# A minibinder against 4-carboxymuconolactone decarboxylase

The target, 4-carboxymuconolactone decarboxylase from Bacillales: MMNESIEYCIQEKMREKAPAFAHYSEKILFEEVWRDDTLTLRERSLCTVSVLISLGNTEQLPFHLRLAKQNGIKENEMIALITHMAFYVGWPKAVAALHIAMNDMES

The starting design, a 66-residue minibinder: QTRDERIDEMEKAHMAEVAVDFVLSGGDLGMTRAELIAGLRLVAAELEPNDRPLVEPLIERVERAQ

Here is the predicted structure of the unmutated complex.
Amino acid sequence: MMNESIEYCIQEKMREKAPAFAHYSEKILFEEVWRDDTLTLRERSLCTVSVLISLGNTEQLPFHLRLAKQNGIKENEMIALITHMAFYVGWPKAVAALHIAMNDMES
Amino acid sequence: QTRDERIDEMEKAHMAEVAVDFVLSGGDLGMTRAELIAGLRLVAAELEPNDRPLVEPLIERVERAQ
Repeated sequence: MMNESIEYCIQEKMREKAPAFAHYSEKILFEEVWRDDTLTLRERSLCTVSVLISLGNTEQLPFHLRLAKQNGIKENEMIALITHMAFYVGWPKAVAALHIAMNDMES
Repeated sequence: QTRDERIDEMEKAHMAEVAVDFVLSGGDLGMTRAELIAGLRLVAAELEPNDRPLVEPLIERVERAQ
């Protein structure tokens, strides 16, 4: 165990600055919601990405597209999701998401 | 890697992303930029190799924001 990890530990810094936020993220979002297997990890990532596209949240979207990839979403499936969403959230938000998806999922 | 282990990896990476967004938007975590980069590298080192792409782009974001 590395002792300096507390000084550079991002999770501990978040617990200090935003204790309730960190607590709910750790103990409810990841310990309960993501662990509930009524929906698969893949399905939950599709939901999360869809919400971020709808909100136009381009700052968090790249991370969640990468997470969706790790949860088994292929590039063609993500493009299909974005294409579907264009008809519900509007083309500007869908184009922004498509640009991010094409740049970030190539890795 | 089990489903539970996968979720544990996701949690570590997610908090790193949230922290970077907070700092780059002007928030104060009590960390210098160098300390934040060091922390992100520690998170990446703790992740399975296939999961490091969740965090490595965050390091680049912090480096470019200078």

The site was mostly helical. Binder helix 1 ran from target Arg35 across a nonpolar surface that included Trp34, Phe30, Phe63 and Phe21. The binder's loop and helix 2 met the target between Tyr8 and Lys17, while helix 3 lay against target Arg66, Leu67 and Gln70.

All structures and outcomes were computed rather than measured, with each substitution's effect inferred from a prediction of the interface.

## The start of helix 1

With R6E+M10F+A13T present, the starting design's hold on the target was predicted to loosen greatly. Binder Glu6 lost the hydrogen bond that arginine had made to the backbone of target Gln70. Binder Phe10 kept methionine's partners, target Phe30, Trp34 and Leu67, and binder Thr13 stayed against target Phe63. Charge reversal or a rigid ring replacing a flexible chain may have hurt, but no substitution was tested alone.

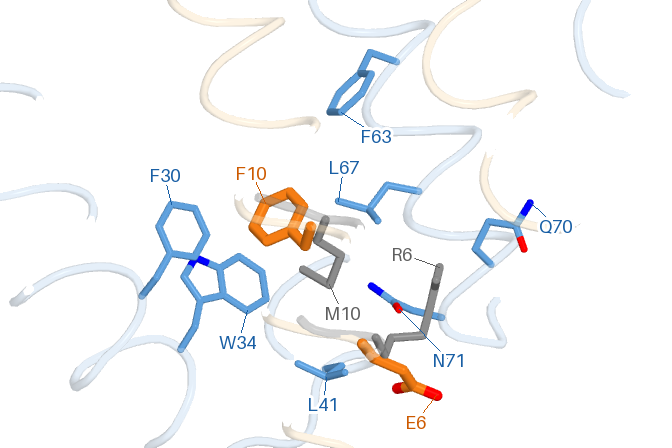
M10F and R6E, with old side chains gray, new ones orange, and target residues including Phe30, Trp34 and Gln70 blue. Here and below, any dashes link polar atoms that lie close in one sampled model; the description keeps to bonds found in a majority of the models.

Grafting D4S onto the working design, still the starting sequence, left its predicted grip about the same. Binder Ser4 replaced a salt bridge to target Arg35 with a hydrogen bond and kept the backbone hydrogen bond, suggesting that this charge was dispensable.

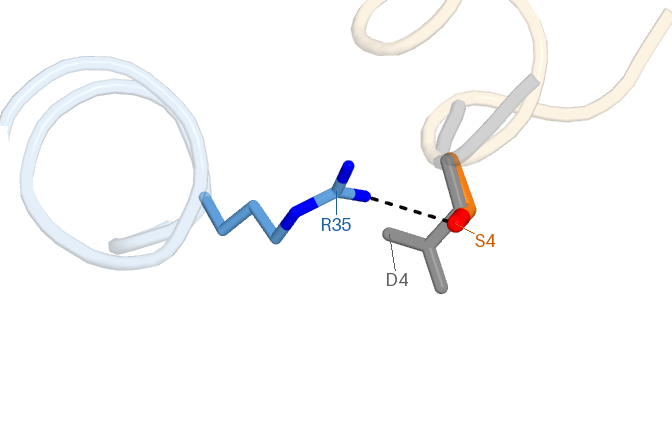
D4S beside target Arg35.

## The loop and helix 2

Mutant A16R+M31Y+L42F, set against the working design, was predicted to be far worse. Binder Arg16 gained a salt bridge to target Glu7, but in a shifted pose binder Tyr31 met target Ile6 and Cys9 instead of Tyr8 and Lys13. Binder Phe42 found no lasting partner, and binder Glu35 left target Tyr8. The new salt bridge apparently could not offset this rearrangement.

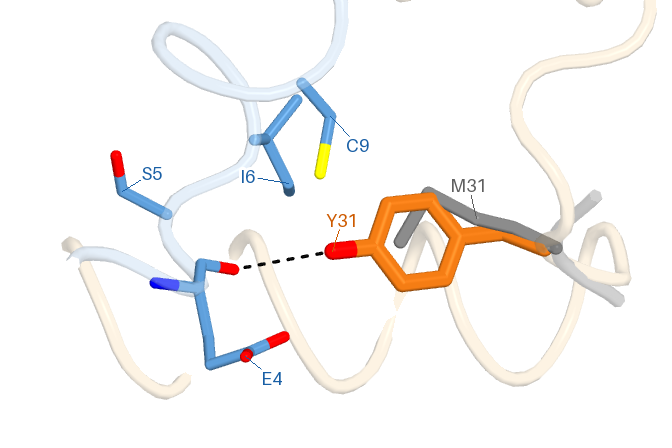
M31Y near target Ile6 and Cys9, with the old binder laid onto the new pose.

With A13L+L36A+D51E in place, the hold was expected to loosen. Binder Leu13 touched target Phe63 as alanine had, and position 51 still only grazed target Gln70. Shortening binder Leu36 removed most of its packing with target Ile10, and the binder's loop lost contacts with target Tyr8 and Lys17. Thinner nonpolar packing was a plausible cause, though not an isolated one.

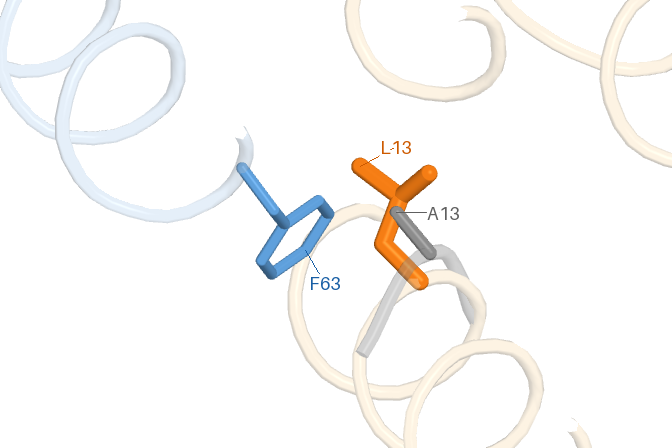
A13L beside target Phe63.

Adding D8E+L36Q+L42F to the working design greatly weakened its modelled grip. Previously, binder Asp8 had paired with target Arg35, Leu36 had covered target Ile10, and Leu42 had brushed target Ser5 and Tyr8. The mutant could not be placed reliably, so no new contacts could explain the loss.

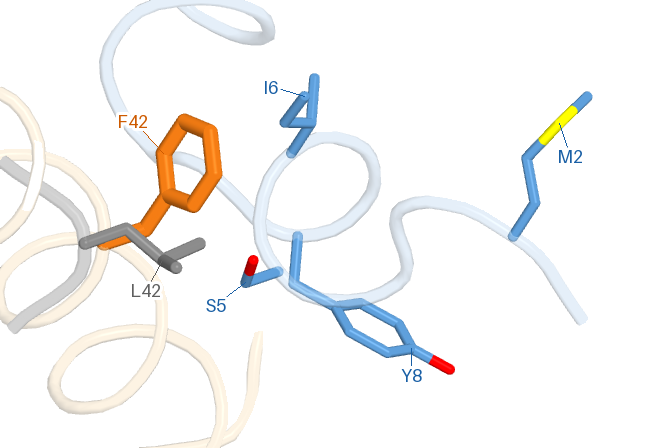
L42F with target Met2, Ser5, Ile6 and Tyr8.

For L29V versus the working design, the prediction was roughly a tie. Binder Leu29 had rested on target Lys13, Met14 and Lys17, which the shorter valine scarcely reached. Binder Met31 gained contact with target Ile10, perhaps compensating.

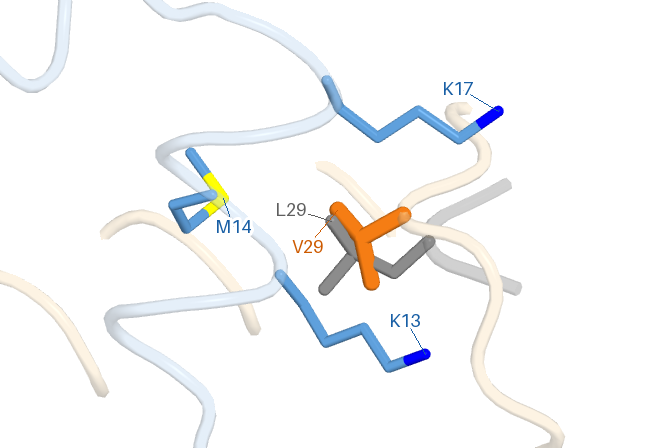
L29V with target Lys13, Met14 and Lys17.

When L29Q was present, the predicted hold loosened. Binder Gln29 made no consistent contact with the target, and binder Met15 came away from target Gln11 and Ala22. Taken with valine, this suggested that nonpolar character mattered more than length, as would suit a patch of methionine and the carbon stems of lysines.

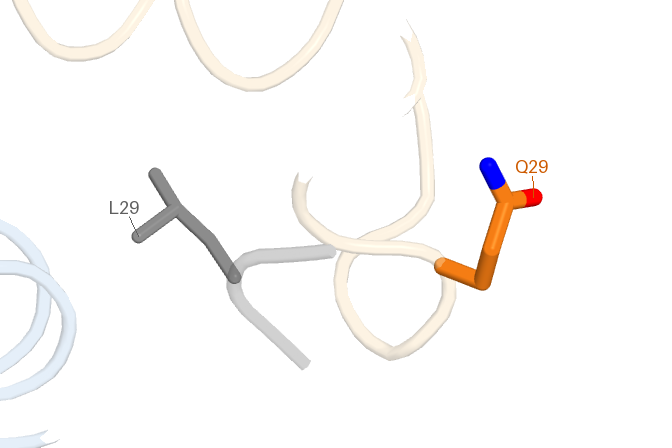
L29Q, with the old binder laid onto the new pose and no target residue close enough to draw.

## Around target Phe30 and Tyr8

Grafting D4F+E11V+H14F onto the working design left its computed grip essentially unchanged. Binder Val11 removed a negative charge beside target Glu26, and binder Phe14 added target Phe21 and Ser25 to histidine's partners, Phe30 and Phe63. However, binder Phe4 merely leaned on target Arg35, and the salt bridges from positions 4 and 8 both disappeared. Gains and losses may have cancelled.

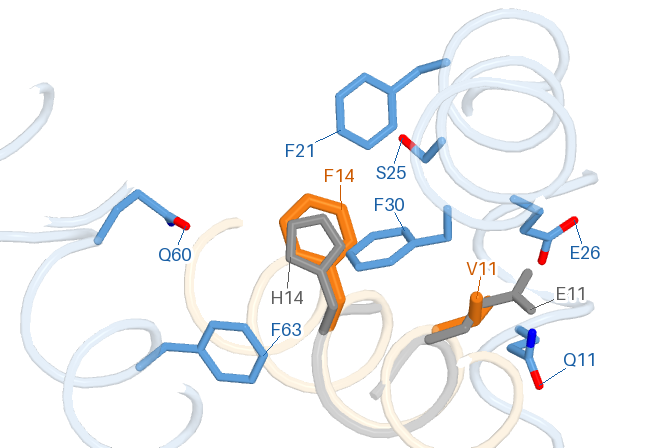
H14F and E11V among target Phe21, Ser25, Glu26, Phe30 and Phe63.

Mutant E35V was predicted to fare far worse than the working design. Binder Glu35 had lain against target Tyr8, and with valine no dependable arrangement of the complex emerged. Valine branches near the backbone and favors helices less than glutamate does, but the contacts left the cause open.

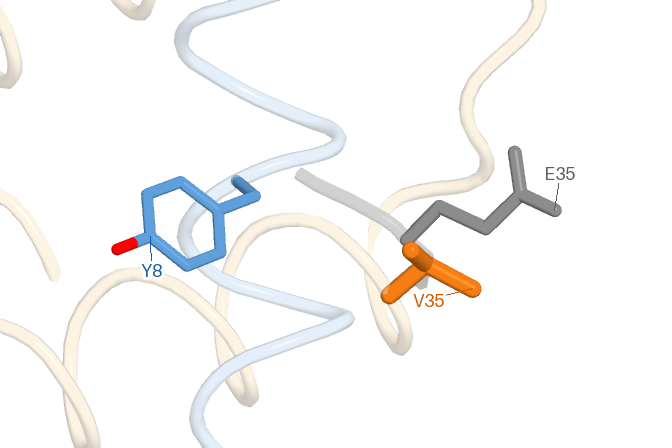
E35V beside target Tyr8.

With E11F+H14W+N50D present, the hold was predicted to tighten, and this mutant became the working design. Binder Phe11 removed the like charge near target Glu26, kept its packing there and on Phe30, and added Ser25. Binder Trp14 reached beyond histidine's partners to target Phe21, Ser25 and Leu29. Binder Asp50 preserved the backbone hydrogen bond to target Gln70. Broader nonpolar coverage and less repulsion were likely reasons, although the gain belonged to the three substitutions together.

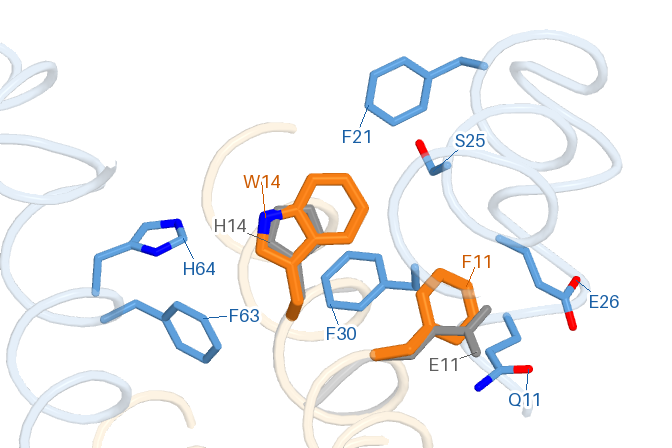
H14W and E11F among target Phe21, Ser25, Glu26, Phe30 and Phe63.

Adding F11Y to this new working design made little difference to its predicted grip. Binder Tyr11 met the same target Ser25, Glu26 and Phe30, so the hydroxyl seemed tolerated without offering anything.

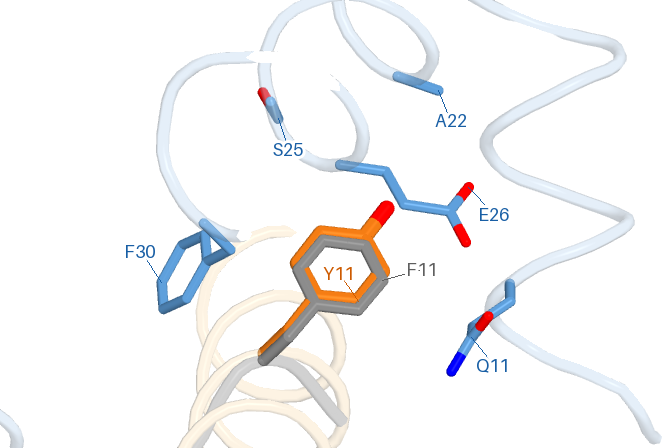
F11Y with target Ser25, Glu26 and Phe30.

For F11K+F22E+V43K against the working design, the computed outcome was far worse. Binder Lys11 kept contact with target Glu26 and Phe30 but lost Ser25. Binder Glu22 traded phenylalanine's packing on target Lys17 for a salt bridge to Lys13, and binder Lys43 paired with target Glu7. Meanwhile binder Trp14 lost target Phe21 and Ser25. Charged groups are costly to remove from water, and these pairs may not have repaid the lost aromatic packing.

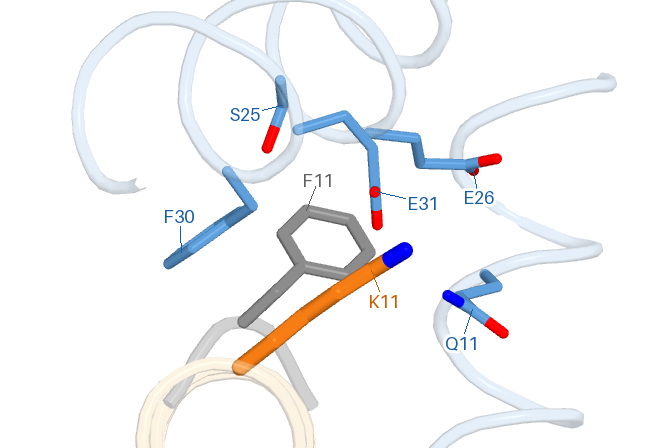
F11K with target Ser25, Glu26, Phe30 and Glu31.

## Around target Phe63 and Met14

Once L54F was present, the modelled hold loosened. Binder Phe54 added target Phe63 to leucine's partners, Arg66, Leu67 and Gln70. Yet binder Trp14 lost target Leu29 and binder Pro57 lost target Arg66, suggesting that the larger ring displaced its neighbors.

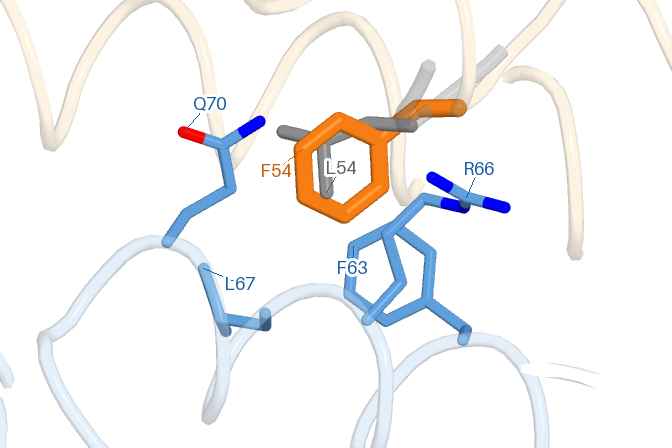
L54F with target Phe63, Arg66, Leu67 and Gln70.

Grafting D21T onto the working design improved its predicted grip, and the substitution was carried forward. Binder Asp21 had sat near target Glu59, whereas neutral threonine only brushed Glu59 and Gln60. Binder Glu17 gained packing and a hydrogen bond with target Gln60. Relief of charge repulsion probably let this part of the helix settle.

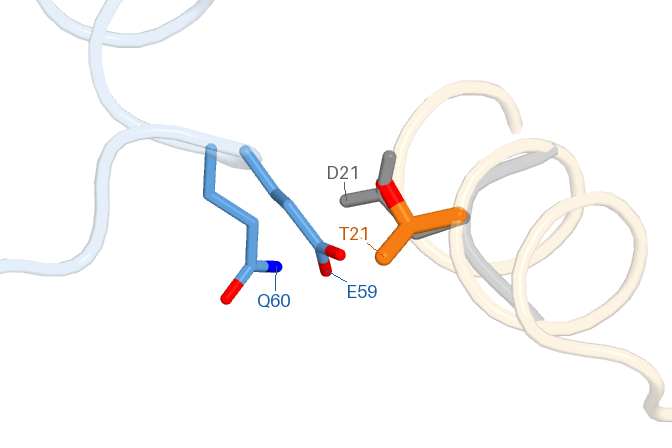
D21T beside target Glu59 and Gln60.

Mutant M15Q and the updated working design were predicted to be about equivalent, so methionine stayed. Binder Gln15 kept target Met14 and exchanged Ala22 for Gln11, suggesting that a flexible side chain of similar length could serve even when polar.

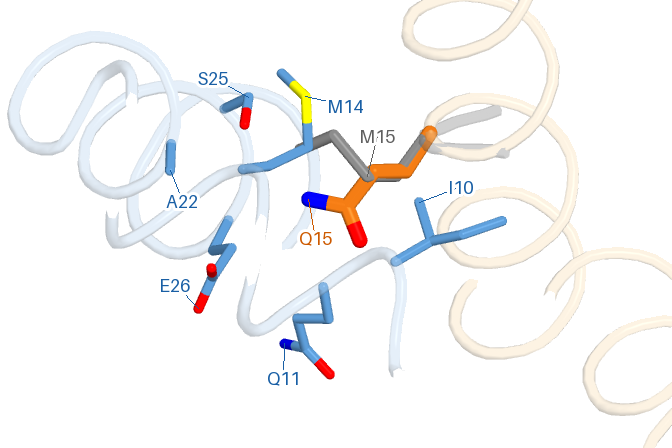
M15Q with target Gln11, Met14 and Ala22.

With A19F+F22E+P57W in place, the hold was expected to loosen sharply. Binder Phe19 spread from target Met14 to Ile10 and Lys13, and binder Trp57 from target Arg66 to Pro62 and Phe63. However, binder Glu22 and Asp28 both lost target Lys17, and binder Trp14 lost target Leu29. The added bulk or the new charge could have been responsible.

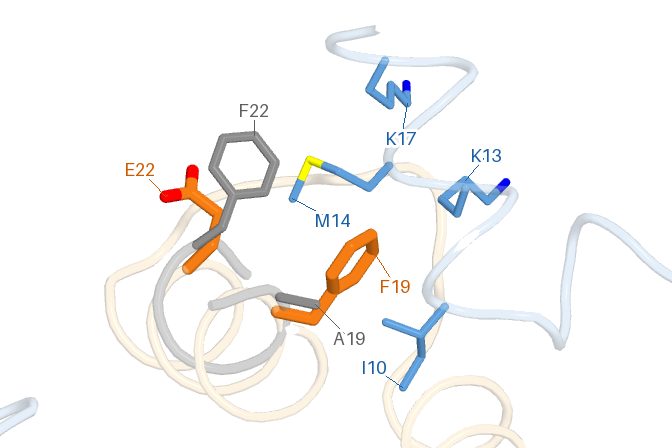
A19F and F22E with target Ile10, Lys13, Met14 and Lys17.

## The whole interface

The best design carried E11F+H14W+D21T+N50D. It was predicted to be far better than the start, with a confidently modelled interface.

Its sequence: QTRDERIDEMFKAWMAEVAVTFVLSGGDLGMTRAELIAGLRLVAAELEPDDRPLVEPLIERVERAQ

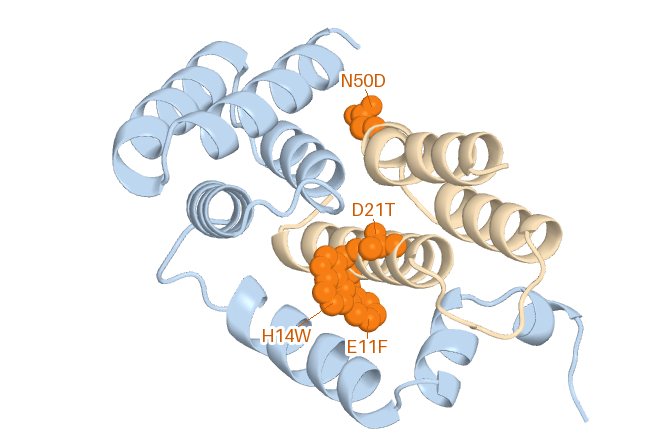
The final complex, with the target pale blue, the binder pale orange and side chains that differ from the start as orange spheres.

The predictions favored a nonpolar center on binder helix 1: Ile7 and Met10 against target Phe30 and Trp34, phenylalanine or tyrosine at 11, and tryptophan at 14 among target Phe21, Leu29, Phe30 and Phe63. Near target Glu59, they preferred neutral threonine to aspartate at binder position 21. Around this center, the best design kept hydrogen bonds from binder Arg3 and Arg6 to the target backbone, and acidic partners for target Arg35, although serine also served at position 4.

On the binder's flanks, the predictions favored a nonpolar residue over glutamine at 29, glutamate over valine at 35, and leucine over phenylalanine at 54. F22E, L42F and replacements of binder Leu36 appeared only in losing combinations, making them suspects rather than established causes. The changes to avoid were those that added bulk or salt bridges at the expense of existing packing, especially around binder Trp14.